Interviewer: The target is chorismate mutase, with the sequence: MELPSTISAIRGAICVQDDVPEQIETAAATLYREILALNALQENEVAFLLITQTSDLKSRNPATGLRKAGYCALTPLFCMQELEIEGMLEKVIRMMVVVHHPMEKTVPVFMHGAEMLRPEFAHPSL

The starting minibinder is: HFSMNLGPAYFAIRDPNRTPQEVLEEILRLLKEIAQMEDSSPRERIIVKQTIEGWEKMLEALQ

Predicted starting complex, target first:
């Protein structure tokens, strides 16, 4: 498997202040928009989108926020609730945007309190 | 369009030019490629692995 990669994956996360449907929807749409903008992507370049949220966010599926904002009309969406792991309830929506072509550089996006989740700050805590 | 709830998971496919099975098979292949990328965090690898496992069960059900 030594062929060049055929895809790129762009990561991001955003914190939500409270488990409130409108805040989850707005946060998801904001994060996705910023990922596309900072990576100069249009939606037709996105092969699929994986979205997760921590178990303390229960009031809304974040995919609803993307749909209400007019995003992801044709893009496959996966949303999952994260397994609860000791010390990890943080009201976080995480997103991976998978692009169906290689990119020379990608810009991960961490917003609204999620900046501490960038890889350079991570501890091996899972 | 196609959508499915999988308990704690949800996916939706609205591509009119591909069957749900074709899209799921492509995404499964891409997820396996992502799982091998060097920039994956331990938490991301767990999430991707769970996604792959759920999808493999769904593809079996379609066949």
């Amino acid at each position: 498997m030594e062929l060049p990669s055929t895809i790129s994956a762009i990561r991001g996360a955003i914190c939500v202040q409270d488990d409130v449907p409108e805040q989850i929807e707005t946060a998801a749409a904001t994060l996705y928009r910023e990922i596309l903008a900072l990576n100069a992507l249009q939606e037709n370049e996105v092969a699929f989108l994986l979205i997760t949220q921590t178990s303390d966010l229960k009031s809304r599926n974040p995919a609803t926020g993307l749909r209400k904002a007019g995003y992801c009309a044709l893009t496959p969406l996966f949303c999952m609730q994260e397994l609860e792991i000791e010390g990890m309830l943080e009201k976080v929506i995480r997103m991976m945007v998978v692009v169906h072509h290689p990119m020379e550089k990608t810009v991960p996006v961490f917003m609204h309190g999620a900046e501490m989740l960038r890889p350079e700050f991570a501890h091996p805590s899972l | 369009h196609f959508s499915m709830n999988l308990g704690p998971a949800y996916f939706a496919i609205r591509d009119p030019n591909r069957t749900p099975q074709e899209v799921l098979e492509e995404i499964l292949r891409l997820l396996k490629e992502i799982a091998q990328m060097e920039d994956s965090s331990p938490r991301e690898r767990i999430i991707v692995k769970q996604t792959i496992e759920g999808w493999e069960k769904m593809l079996e059900a379609l066949q």

All structures and effects on binding here are computed predictions, with nothing measured in an experiment.

What happens with M37->G + I47->Q in the binder?

Designer: The pair is predicted to destabilize the complex. It removes a loop side chain at 37 and puts a polar amide in place of a hydrophobic group in the second helix. Neither this design nor the start has a reliable placement on the target, so contacts cannot explain the result.

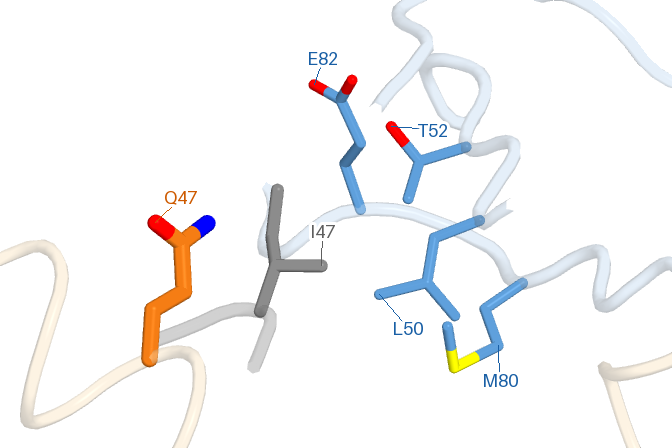
Binder substitution I47->Q, with the old side chain in gray, the new one in orange, and target residues L50, T52, M80 and E82 in blue. Each close-up shows one of several predicted models, with close polar atoms joined by dashes; the text goes by what most predictions agree on, which may be fewer bonds.

Interviewer: Back on the starting sequence, what does R43->K do?

Designer: Predicted stability stays about the same. Lysine keeps the positive charge at this position in the second helix, and how the binder sits remains uncertain. The start is still the best design so far.

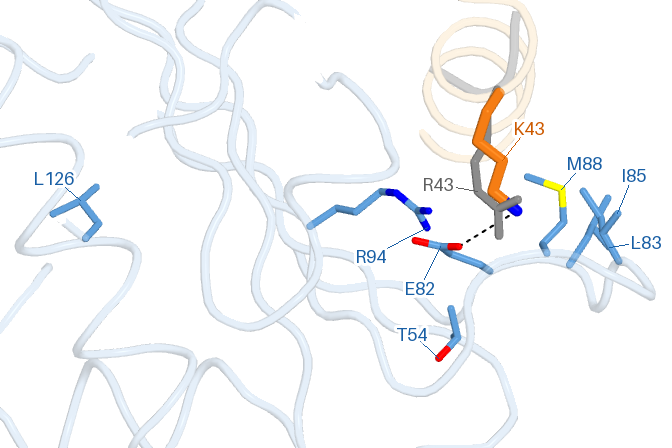
R43->K, with target residues including E82, I85 and R94.

Interviewer: How about P16->R + I47->V?

Designer: Together they are predicted to destabilize the complex. A binder loop trades rigid proline for flexible, charged arginine, and the side chain at 47 gets shorter. Position 47 also changes in the earlier unfavorable pair, but neither design isolates it, and there are no trustworthy contacts to compare.

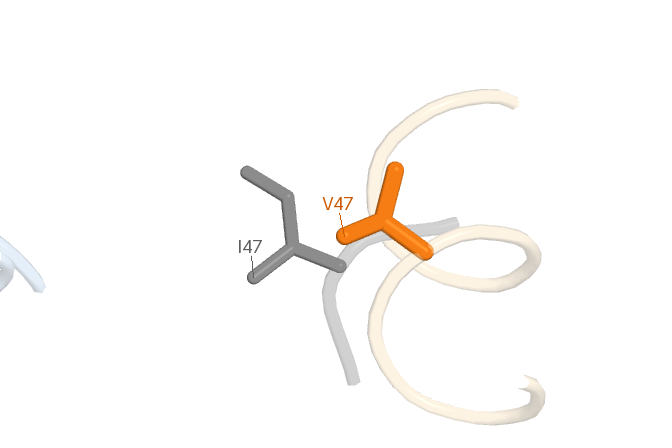
I47->V, with the old binder laid onto the new pose and no target residue near enough to draw.

Interviewer: And Q50->Y?

Designer: It makes no real difference to predicted stability. An aromatic ring replaces an amide in the second helix without settling the binder into a definite position.

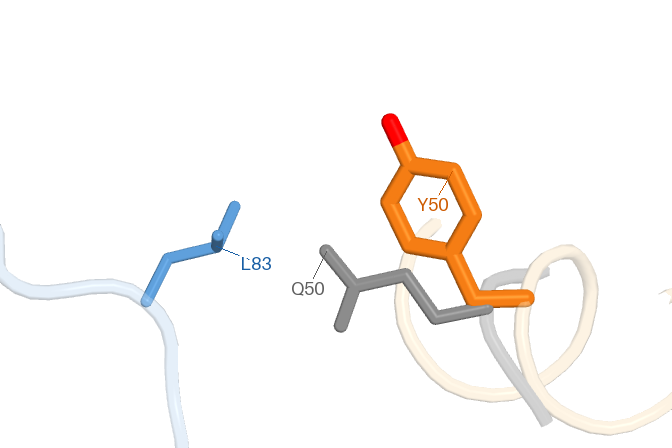
Q50->Y, with target residue L83.

Interviewer: What comes of R43->Q?

Designer: The complex is predicted to be about as stable as before. Removing this charge matters no more than keeping it with lysine, at least while the binding arrangement is unresolved.

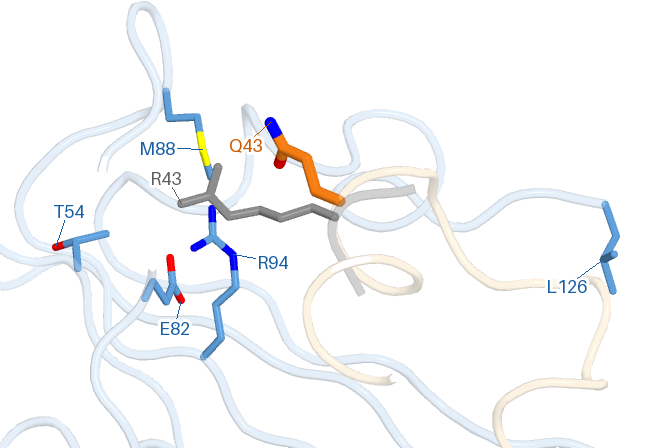
R43->Q, with target residues including E82, M88 and R94.

Interviewer: How does E33->F fare?

Designer: This substitution is predicted to destabilize the complex. The first helix exchanges a carboxylate for a bulky nonpolar ring. That may reflect a preference for a polar group here, but the geometry is too uncertain to name a lost contact.

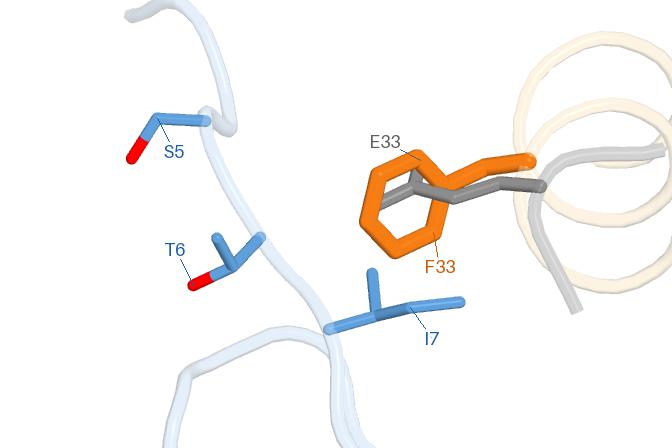
E33->F, with target residues S5, T6 and I7.

Interviewer: What about A12->L + L31->V?

Designer: Predicted stability is essentially unchanged. The binder gains hydrophobic bulk on its second strand and loses some in its first helix, still without a dependable fit to the target. The start remains the best design so far.

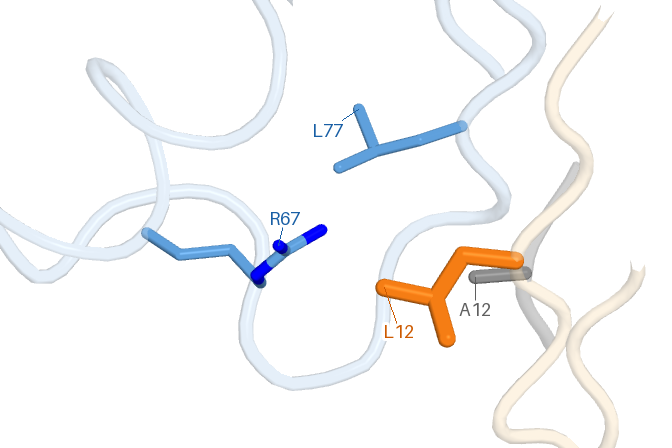
A12->L, with target residues R67 and L77.

Interviewer: And A12->E + L30->F?

Designer: This pair is predicted to stabilize the complex, and the binder now has a defined placement. Its E12 forms a salt bridge with R67 on a target helix and a backbone hydrogen bond with L77 on a target strand. Its F30, in the first helix, rests against target I7, A47 and F48. Opposite charges and a ring on a hydrophobic patch both plausibly help, though their shares cannot be separated. Both substitutions carry forward in the best design so far.

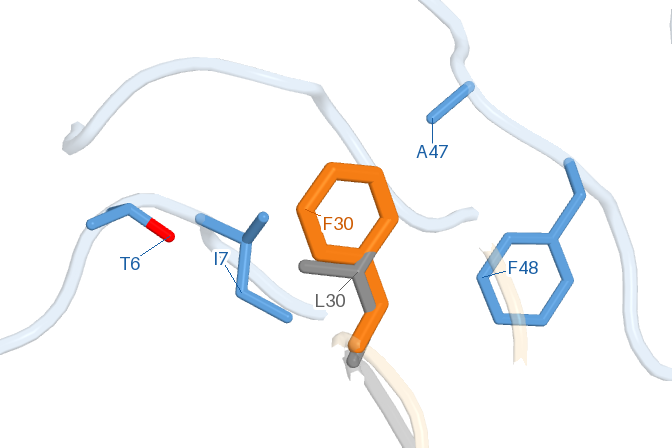
L30->F, with target residues T6, I7, A47 and F48.

Interviewer: On that background, what does R43->I do?

Designer: It leaves predicted stability about where it is, so R43 stays. The arginine forms a salt bridge with target E82 but also lies against the positively charged target R94. Isoleucine gives up both and meets target M88 instead. Losing an attraction and a repulsion together may even out, although packing also shifts elsewhere.

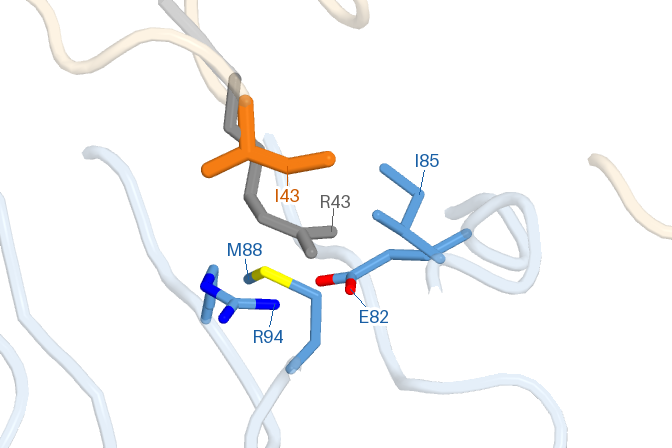
R43->I, with target residues E82, I85, M88 and R94.

Interviewer: What is the effect of P8->G + F30->L?

Designer: The prediction is roughly neutral, and the pair is not kept. In a binder loop, P8 lies against target Q81 and shares a backbone hydrogen bond with it, whereas G8 only grazes target C79, M80 and Q81. L30 still reaches target I7 and F48 but loses A47. The ring at 30 therefore seems dispensable, at least alongside glycine at 8.

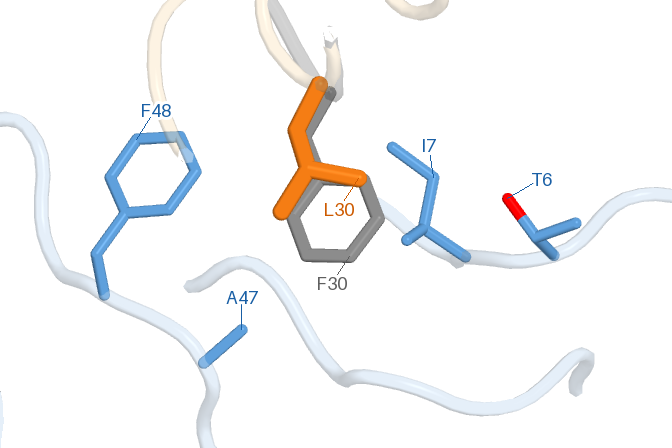
F30->L, with target residues T6, I7, A47 and F48.

Interviewer: And P8->G + T51->A?

Designer: These are predicted to stabilize the complex, and both enter the best design so far. G8 again makes only glancing contact. In the second helix, T51 touches target M80, while A51 nestles against target L50, F78 and M80. Elsewhere, binder E44 gains a salt bridge with target R118. A small nonpolar side chain probably suits this hydrophobic sheet better than a branched, polar one, but alanine never appears here without the glycine.

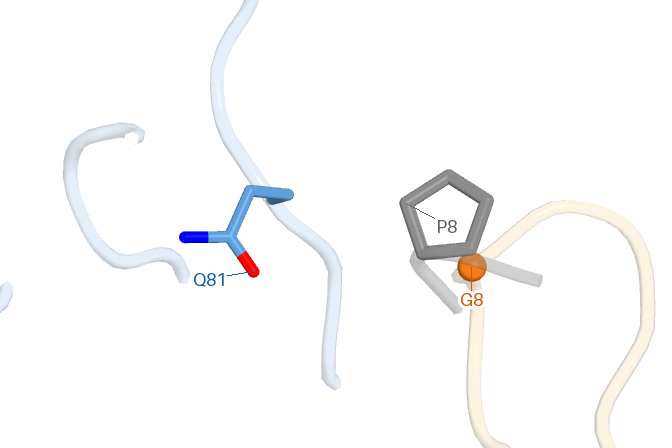
P8->G, with target residue Q81.

Interviewer: From there, what happens with Y10->R + F30->N?

Designer: The combination is predicted to destabilize the complex. On the binder's second strand, R10 keeps the backbone hydrogen bond to target C79 but loses tyrosine's packing against it. N30 stays beside target I7 and F48 and loses A47. A polar amide on that greasy patch is a likely cost, though either substitution could be responsible.

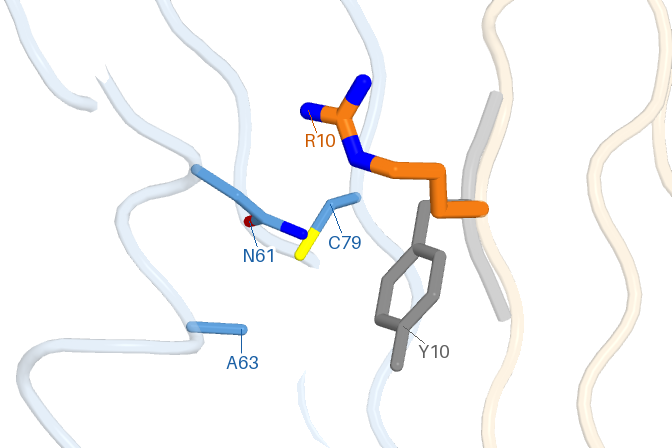
Y10->R, with target residues N61, A63 and C79.

Interviewer: What about Y10->R + I34->L?

Designer: This too is predicted to destabilize the complex, so the best design so far stands. R10 again holds the backbone bond without packing against target C79, this time touching target N61. In the first helix, L34 retains isoleucine's contacts with target I7, M96 and V98 but loses target A9. Suspicion falls on the arginine that both designs share, yet the altered branching at 34 may matter too.

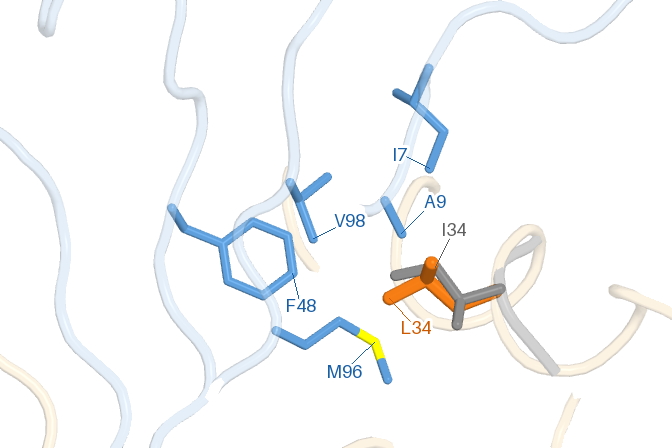
I34->L, with target residues I7, A9, F48, M96 and V98.

Interviewer: How does W55->V fare?

Designer: It is predicted to stabilize the complex by a large margin, giving a new best design so far. Both tryptophan and valine lean on target F78 from the second helix, so that contact alone does not explain the gain. Elsewhere, binder D15 now meets target L74 and binder F30 reaches target V98, while other contacts lapse, including binder I27 with target P76. My inference is that the smaller side chain lets the binder settle more comfortably around F78.

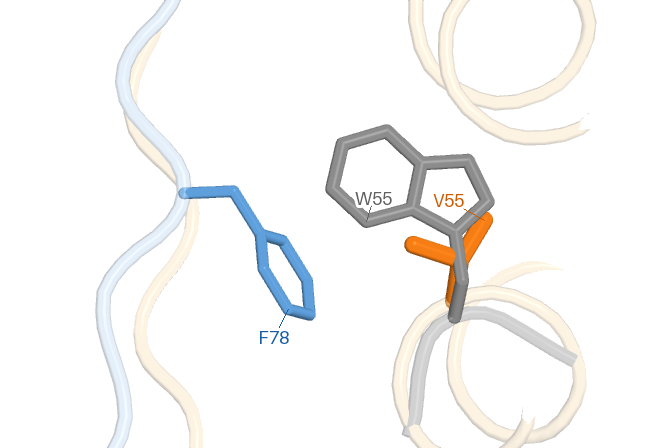
W55->V, with target residue F78.

Interviewer: With V55 in place, what does A9->F + D39->Y do?

Designer: Predicted stability hardly moves, and neither is adopted. On the binder's second strand, F9 keeps alanine's contact with target F78 and adds target M80, while binder A51 loses its contact with that methionine. In a binder loop, D39 has a salt bridge to target R11, whereas Y39 finds no consistent partner. Gains and losses may cancel, or each may be small.

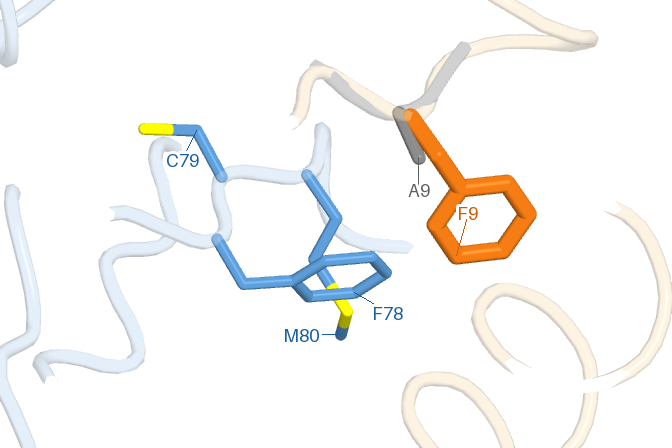
A9->F, with target residues F78, C79 and M80.

Interviewer: And Y10->H + R43->I?

Designer: No appreciable change in stability is predicted, so the pair is left out. H10 preserves both the backbone bond and the packing with target C79, though it loses target N61. I43 gives up the salt bridge to target E82 and merely brushes target I85 and R94. Set beside the arginine designs, this hints that a ring suits position 10.

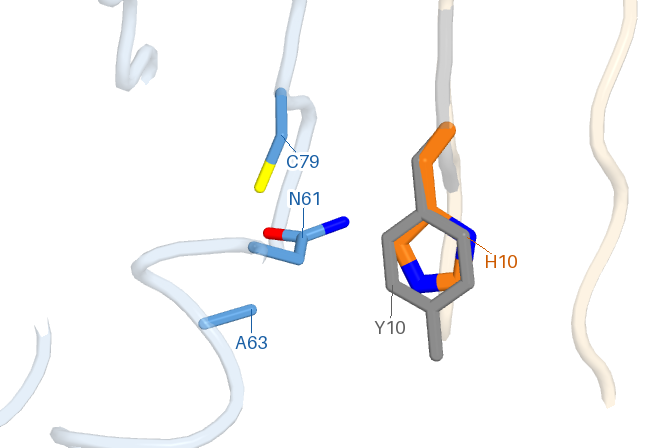
Y10->H, with target residues N61, A63 and C79.

Interviewer: Which design is best overall?

Designer: The one carrying P8->G + A12->E + L30->F + T51->A + W55->V. Its modelled interface is well defined, and the complex is predicted to be far more stable than with the starting binder.

Its sequence is: HFSMNLGGAYFEIRDPNRTPQEVLEEILRFLKEIAQMEDSSPRERIIVKQAIEGVEKMLEALQ

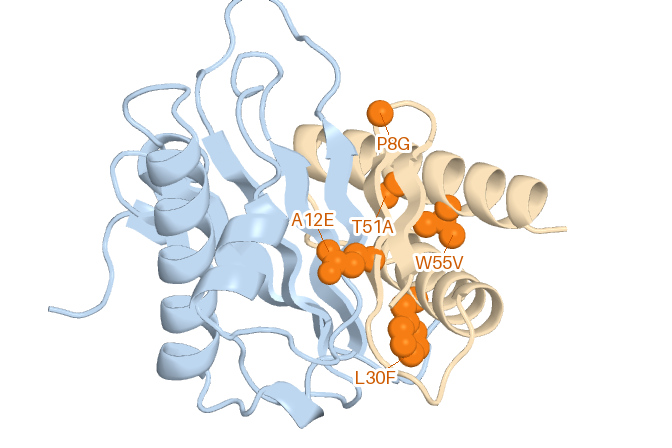
The whole final complex, with the target in pale blue, the binder in pale orange, and side chains that differ from the start as orange spheres.

Interviewer: What does this target want from a binder?

Designer: The predictions favor a binder strand paired with the target's sheet, with backbone hydrogen bonds from binder G8, Y10 and E12 to target Q81, C79 and L77, respectively. A ring at 10 and an acid at 12, facing target R67, appear to suit that strand.

They also favor helices covering the hydrophobic surface. Binder position 30 accepts phenylalanine or, apparently, leucine against target I7 and F48, and binder I34 covers target A9, M96 and V98. Binder I47 lies against target M80 and E82. Around target L50, F78 and M80, compact nonpolar side chains do well: probably alanine at 51, and most clearly valine at 55.

Polar contacts complete the modelled interface, with binder E33 bonding to target T6, and binder D39 and E44 pairing with target R11. Binder position 43 tolerates varied side chains.

The predictions argue against tryptophan at 55 and, on the starting background, phenylalanine at 33. More tentatively, because these come only in pairs, they disfavor arginine at 10, asparagine at 30, and replacing I34, M37 or I47.